The target is a DinB family protein from Chryseobacterium.

Target sequence: MINSIEENLKELCRILGPVSPELYTRKSQYLFGSSIGQHIRHILEMYEVLLAGYSSGKFSFDHRKRRLILEESVEEMLSTINRISSEIRKEDRELICVLNDNENNEQQLRTTYFRELLYCFEHGIHHQALIKVALKEFKWQDIPENFGVAPSTIKFRIACAQ

Starting binder: MVYYYHPYRLYEARAEKLKRKVVKKFEKAGYEIVDASGFYDEETDKIAVLLEAANGSIYIIYADPDSVSLLAAKSVFDDPEEFLKVFRSLQ

Backbone model:
């Protein structure tokens, strides 16, 4: 699991590192006016919130600090990805996830670090699929075939080719 | 959970249902779908369904997360006429 996440984060750097600031912030018609940078900020904020809550044992995806520089700066994106990659290899532990129910009452959910790290990874894959759409809209070249594709889907494709 | 209500989980369940319906319809229309995903996108506040066909074409369908009403569809690097016929058949 952690090796796959580290490889996925390295791939983000490889694909998006050459992207100009203008293209990183360009509004996509296919994505209802959202930008590649906005989807990257969302991916990275999820990891940051989880990692920041590891020591205390408590975190919330609903109460995230917005780091708007992440959607504006390719350099900040690259720096943040490298930091996250260096921090995700931790022992599993119990965590409390704070969230609001349908009546906006605060609830506490028992979970684990590995469970929530897997959630960040899978959720990030969905946003990478949207980023792939935007890159195609903008006529970006050399997009890897498996970018934005879940590892389980890739393994199924390989098995079916045999 | 009734008291555990988070828009992501409800909306992602709806997105998964919509994804399966969309895939089935496109396959009946002769598309070879090699990848599909359905999820809630907080950045746009919509359900997104993405399809990738064997020819490398990508199709994106947006729906309202509450009503699951289809809002828009885009064909990336494929014939929009044939794609839109299938999209309209979804309602």
């Amino acid at each position: 699991m952690i090796n796959s996440i580290e490889e996925n984060l390295k791939e983000l750097c490889r694909i998006l590192g050459p992207v100009s600031p203008e293209l990183y912030t360009r509004k996509s018609q296919y994505l209802f006016g959202s930008s590649i940078g906005q989807h990257i900020r969302h991916i990275l904020e999820m990891y940051e919130v989880l990692l920041a809550g590891y020591s205390s044992g408590k975190f919330s995806f609903d109460h995230r600090k917005r780091r708007l520089i992440l959607e504006e700066s390719v350099e900040e994106m690259l720096s943040t990805i490298n930091r996250i990659s260096s921090e995700i290899r931790k022992e599993d532990r119990e965590l409390i996830c704070v969230l609001n129910d349908n009546e906006n009452n605060e609830q506490q959910l028992r979970t684990t670090y590995f469970r929530e790290l897997l959630y960040c990874f899978e959720h990030g894959i969905h946003h990478q699929a949207l980023i792939k759409v935007a890159l195609k809209e903008f006529k970006w070249q050399d997009i890897p075939e498996n970018f934005g594709v879940a590892p389980s889907t890739i393994k199924f494709r390989i098995a079916c080719a045999q | 959970m009734v008291y555990y209500y988070h828009p992501y989980r409800l909306y992602e369940a709806r997105a998964e249902k919509l994804k399966r319906k969309v895939v089935k319809k496109f396959e009946k229309a002769g598309y070879e779908i090699v990848d599909a995903s359905g999820f809630y996108d907080e950045e746009t506040d919509k359900i997104a369904v993405l399809l990738e066909a064997a020819n490398g074409s990508i199709y994106i369908i947006y729906a309202d997360p509450d009503s699951v009403s289809l809002l828009a569809a885009k064909s990336v690097f494929d014939d929009p006429e044939e794609f839109l016929k299938v999209f309209r058949s979804l309602q």

All structures and effects here are computed, with predicted complexes judged at their interface; nothing is measured.

What effect does K46M/I60W have on binding? Binder Lys46 rests against target Phe32, while Ile60 grazes target Tyr30 and Leu31. Predicted binding suffers, and the starting design remains the baseline. The mutant yields no reliable pose, so contacts cannot explain why.

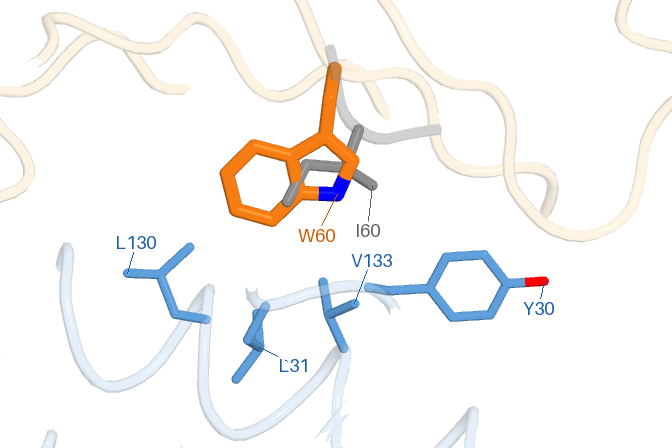
I60W near target Tyr30, Leu31, Leu130 and Val133, with the old side chain gray, the new one orange and target residues blue. The close-ups each come from a single predicted structure, whose polar contacts are dashed; the description keeps to bonds found in a majority of the models.

True or false: D35W/E43I strengthens binding? Asp35 skims target Val149, Thr153 and Arg157; loop residue Glu43 pairs with target Arg41 and hydrogen-bonds to His42. True, by prediction, and this becomes the baseline. The pose shifts, Trp35 meets target Ala129, and Ile43 keeps Glu43's contact with Gln38, His39 and His42. Added nonpolar contact may outweigh the lost salt bridge.

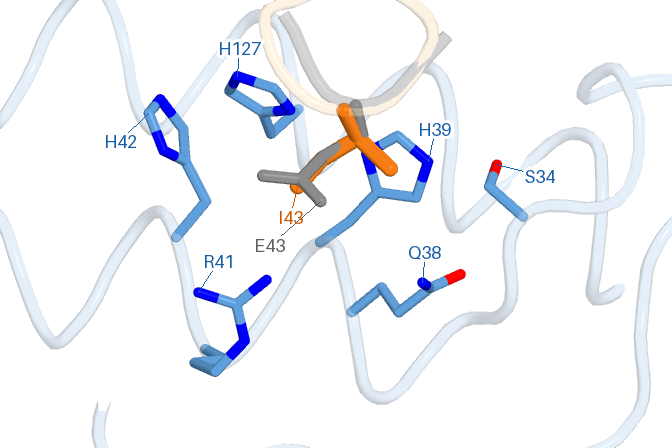
E43I beside target Gln38, His39, Arg41 and His42.

How would you describe the impact of F39V/Y40K/E42M/E52M? On the target, Phe39 covers His126, His127 and Leu130, Tyr40 brushes His123, Glu42 hydrogen-bonds to His42, and Glu52 pairs with Arg157. Strongly negative, most likely. Val39 retains only His126, Lys40 makes glancing contact, and the methionines give up the hydrogen bond and salt bridge. These losses probably add up.

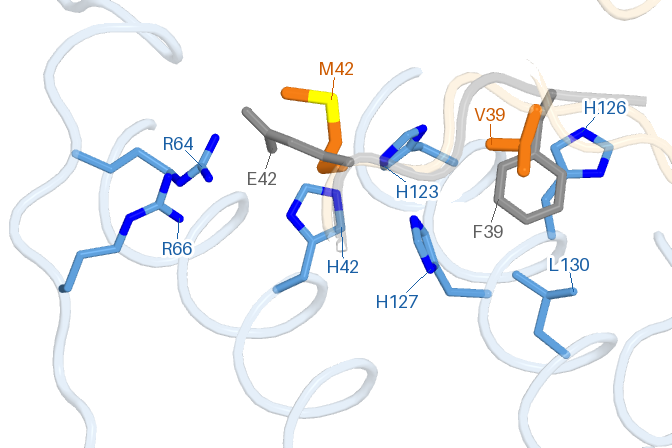
F39V and E42M near target His42, His126, His127 and Leu130.

How does Y4F/K74R alter recognition? Tyr4 has no lasting target contact, and strand residue Lys74 lies against target Tyr30. Modelled recognition is essentially unchanged, so the baseline stays. Phe4 remains free and Arg74 still meets Tyr30, as one might expect of conservative swaps.

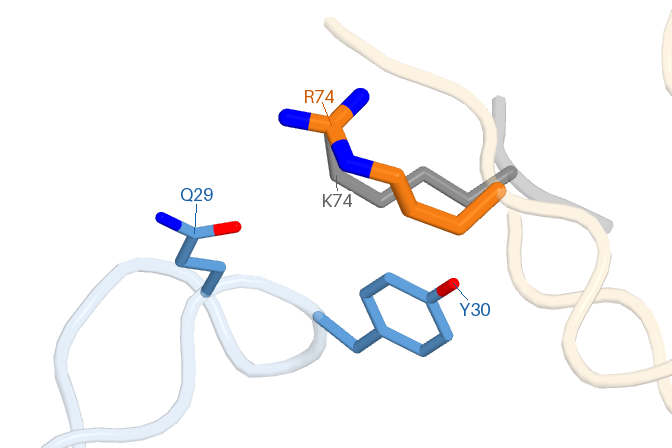
K74R beside target Gln29 and Tyr30.

How does I60V/Y62F change affinity? Ile60 lightly contacts target Tyr30, Leu31 and Leu130; Tyr62, on the same strand, hydrogen-bonds to the Tyr30 backbone and leans on Leu31 and Phe32. Predicted affinity hardly moves, and neither mutation is kept. Val60 grazes target Val133, while Phe62 preserves the ring contacts, suggesting that the hydroxyl is dispensable.

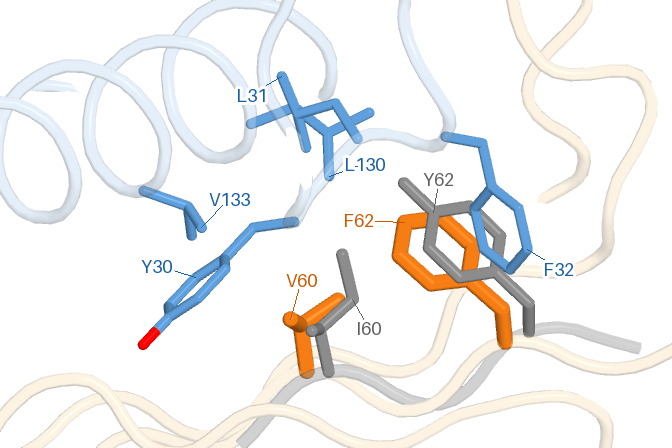
Y62F and I60V near target Tyr30, Leu31, Phe32 and Val133.

What does H6F/I43E do to binding? Helical His6 touches target Tyr119, and Ile43 sits against target Gln38, His39 and His42. Computed binding suffers. The pose shifts, Phe6 meets target Leu99, and Glu43 regains its salt bridge to Arg41, but binder Phe39 loses target His127. A salt bridge need not beat nonpolar contact, though H6F could also be responsible.

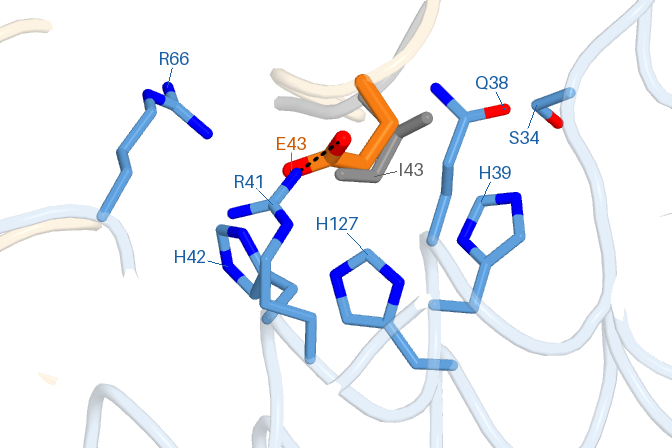
I43E beside target His39, Arg41 and His42.

True or false: F39T/V76Y tightens binding? Phe39 spans target His126, His127 and Leu130, and Val76 touches target Tyr30. False; predicted binding weakens. Thr39 hydrogen-bonds to target His123 and Tyr76 to the Tyr30 backbone, but the binder shifts, losing target Leu130 and its Lys46 contact with Phe32. New hydrogen bonds apparently fail to replace the ring's broad coverage.

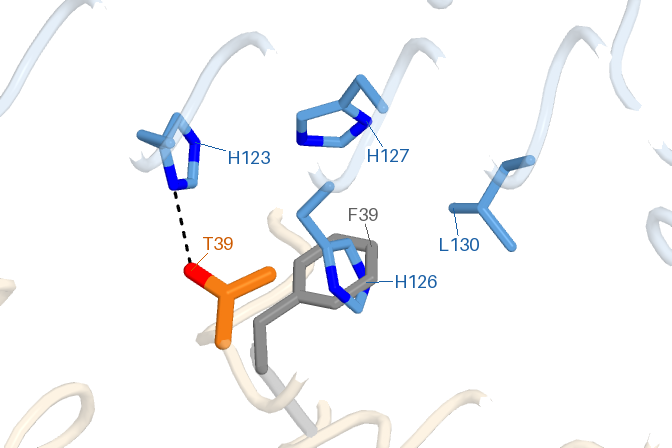
F39T among target His123, His126, His127 and Leu130.

What is the impact of E42S/Y62I? Glu42 touches and hydrogen-bonds to target His42, while Tyr62 engages the target loop from Tyr30 to Phe32. Negative, most likely. In a shifted pose, Ser42 keeps only the hydrogen bond and Ile62 only Phe32. Both smaller side chains may leave too much surface uncovered.

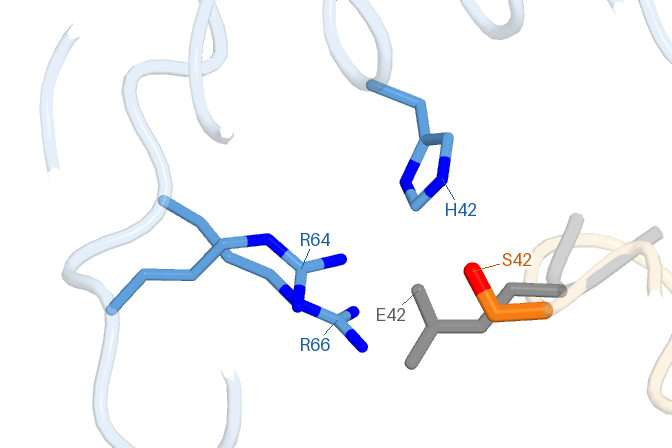
E42S near target His42, Arg64 and Arg66.

Does Y4N/E12L/S37L/E52D alter recognition? Tyr4 is free; on the target, Glu12 skims Tyr119 and His123, Ser37 hydrogen-bonds to His126, and Glu52 pairs with Arg157. Predicted recognition is about the same, and the baseline stands. Although the pose moves, Asp52 keeps the salt bridge and Leu37 rests on His126, perhaps compensating for the lost hydrogen bond. Asn4 and Leu12 find no steady partner.

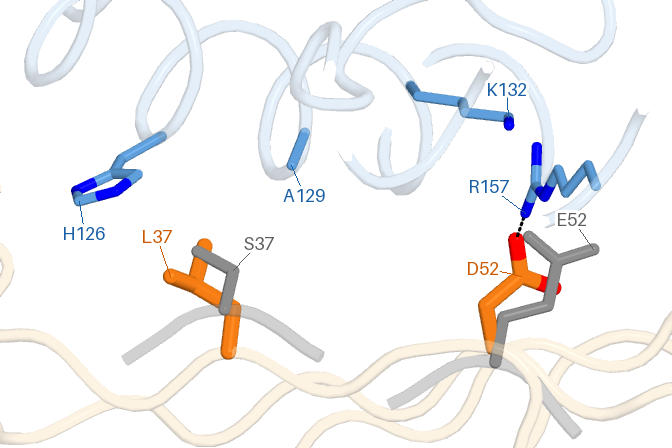
E52D and S37L near target His126, Lys132 and Arg157.

How does H6R/D41T affect affinity? His6 contacts target Tyr119, and Asp41 contacts target Leu130. It probably leaves affinity unchanged, and the mutant is set aside. The binder repositions: Arg6 grazes target Asp62, Thr41 meets His127, and the binder's N-terminus reaches target His63 and Arg64. Gains and losses seem to cancel.

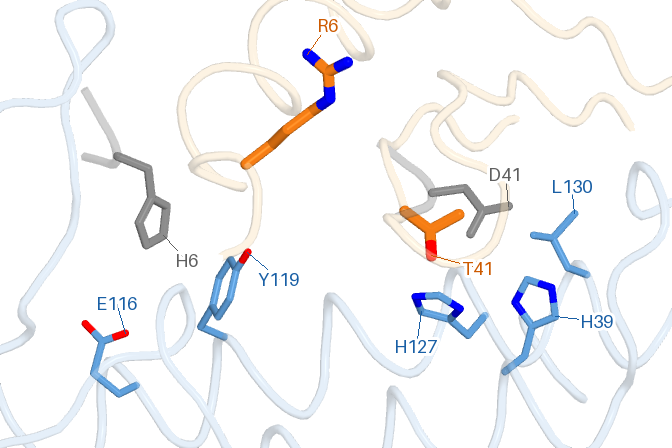
D41T and H6R near target Tyr119, His127 and Leu130.

How would you characterise the effect of S37L/K74Y? Ser37 hydrogen-bonds to target His126, and Lys74 lies along target Tyr30. Modelled binding improves, giving a new baseline. Leu37 leans on His126, Tyr74 covers target Gln29 as well as Tyr30, and binder Ser75 gains a backbone hydrogen bond to Tyr30. A ring plausibly suits this aromatic loop, but neither mutation is tested alone.

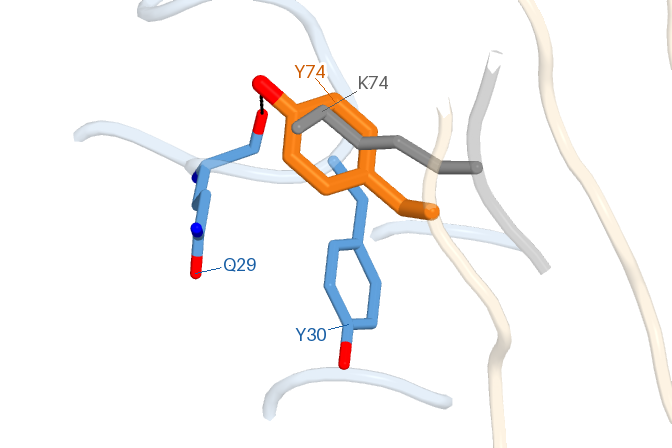
K74Y beside target Gln29 and Tyr30.

True or false: V2R/A13K strengthens binding? Neither Val2, near the N-terminus, nor helical Ala13 holds a target contact. False; predicted binding is essentially unchanged, and the baseline stays. Arg2 and Lys13 also lack steady partners, so their charges presumably contribute little.

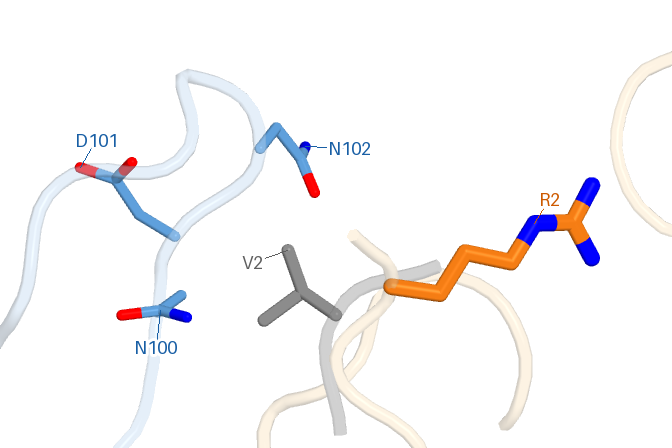
V2R near target Asn100, Asp101 and Asn102.

What impact does Y3I/Y5L have? In the binder's N-terminal loop, Tyr3 is unengaged and Tyr5 touches target Leu99. Negligible, most likely, so neither is carried forward. Ile3 brushes target Arg115, and Leu5 brushes both Leu99 and Arg115. This edge of the interface appears tolerant.

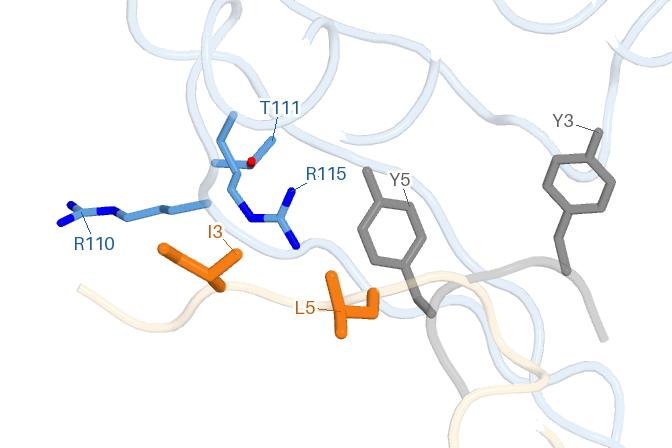
Y3I and Y5L near target Arg110, Thr111 and Arg115, with the old binder laid onto the new pose.

How does A13K/W35N/T44S/L50V alter recognition? Ala13 is free; on the target, Trp35 skims Ala129, Gly148, Thr153 and Arg157, Thr44 touches Phe32, and Leu50 rests on Ala129, Leu130 and Val133. Predicted recognition improves, and this becomes the baseline. Lys13 stays free, Asn35 meets target Val149, and Ser44 and Val50 make lighter contact than their predecessors. Binder Glu42 now hydrogen-bonds to target His42, and Ile58 meets target Lys132. Less bulk may allow better seating, though the contacts single out no mutation.

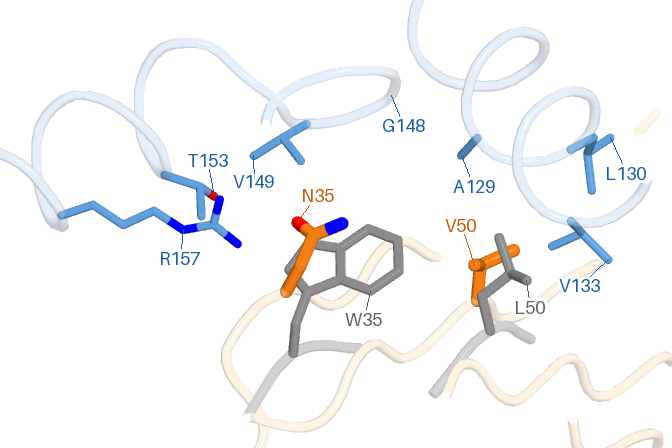
W35N and L50V near target Ala129, Leu130, Val133 and Val149.

How does F39T/I43T change affinity? Phe39 lies on target His126 and Leu130, and Ile43 on target His39 and His42. It probably lowers affinity. The pose shifts, Thr39 hydrogen-bonds to His126 but loses Leu130, and Thr43 keeps only His39. Again, small polar side chains seem poor substitutes for nonpolar bulk at these sites.

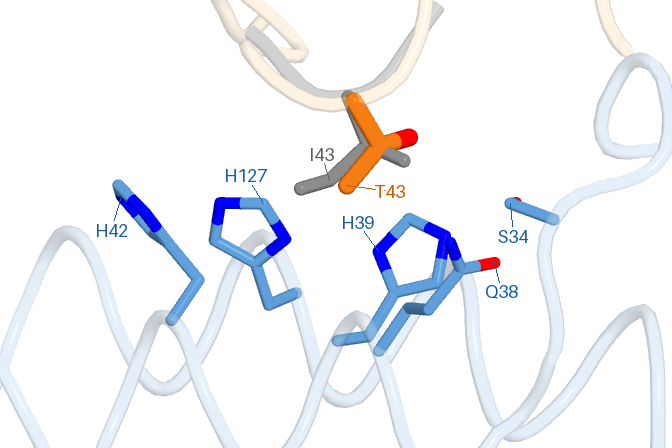
I43T beside target Gln38, His39 and His42.

What effect does N35T/E42T/K46L/Y62R have? On the target, Asn35 touches Val149, Glu42 hydrogen-bonds to His42, His123 and His127, and Lys46 and Tyr62 contact Phe32, with Tyr62 also bonding to the Tyr30 backbone. Predicted binding suffers greatly. Thr35 hydrogen-bonds to target Arg157 and Leu46 keeps Phe32, but Thr42 reaches only His42 and Arg62 merely skims the loop. Losing the histidine network and the ring probably both hurt.

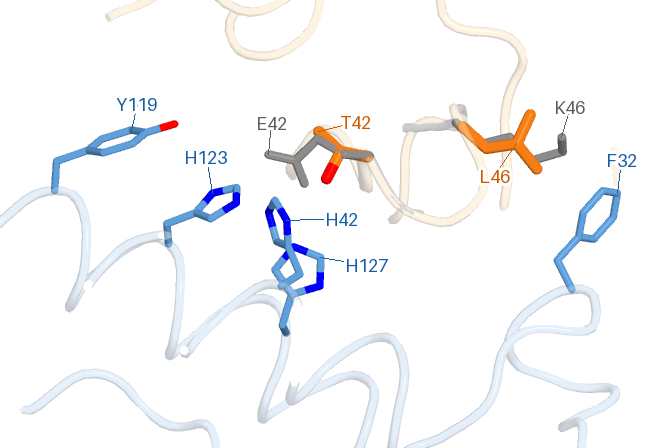
E42T and K46L near target Phe32, His42, His123 and His127.

The best design is therefore the A13K/W35N/T44S/L50V mutant, which also inherits S37L, E43I and K74Y. It has a confidently modelled interface and is predicted to bind far better than the start.

Final binder: MVYYYHPYRLYEKRAEKLKRKVVKKFEKAGYEIVNALGFYDEISDKIAVVLEAANGSIYIIYADPDSVSLLAAYSVFDDPEEFLKVFRSLQ

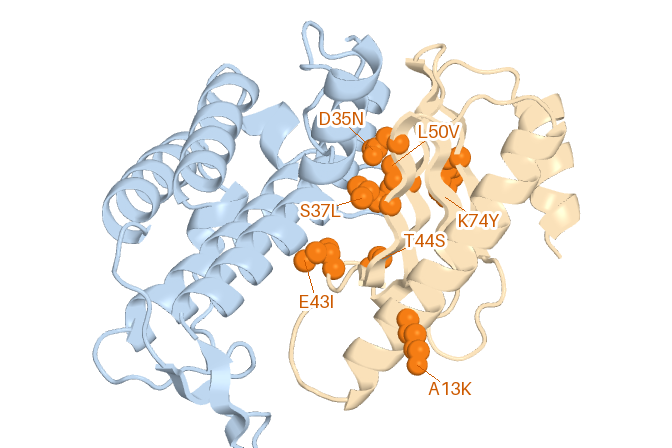
The final complex, with the target pale blue, the binder pale orange and side chains that differ from the start as orange spheres.

What, then, does this target want? With mutations always tested in groups, individual preferences are inferences. On the target's histidine-rich helices, the predictions favor binder Phe39 over His126 and Leu130, Ile43 against His39 and His42, and Glu42 reaching His42, His123 and His127; leucine is accommodated at binder position 37. Along the target's Tyr30–Phe32 loop, they favor an aromatic ring at binder position 62 and tyrosine at 74, with Lys46 retained beside Phe32. An acid at binder position 52 can pair with target Lys132 or Arg157, while Ile58, Val76 and Phe77 meet target Lys136. Smaller side chains suffice at binder positions 35, 44 and 50, and the N-terminus tolerates variety. The predictions argue against shrinking Phe39, replacing Glu42, making position 43 polar or removing the ring at 62, even when the mutant gains a hydrogen bond or salt bridge.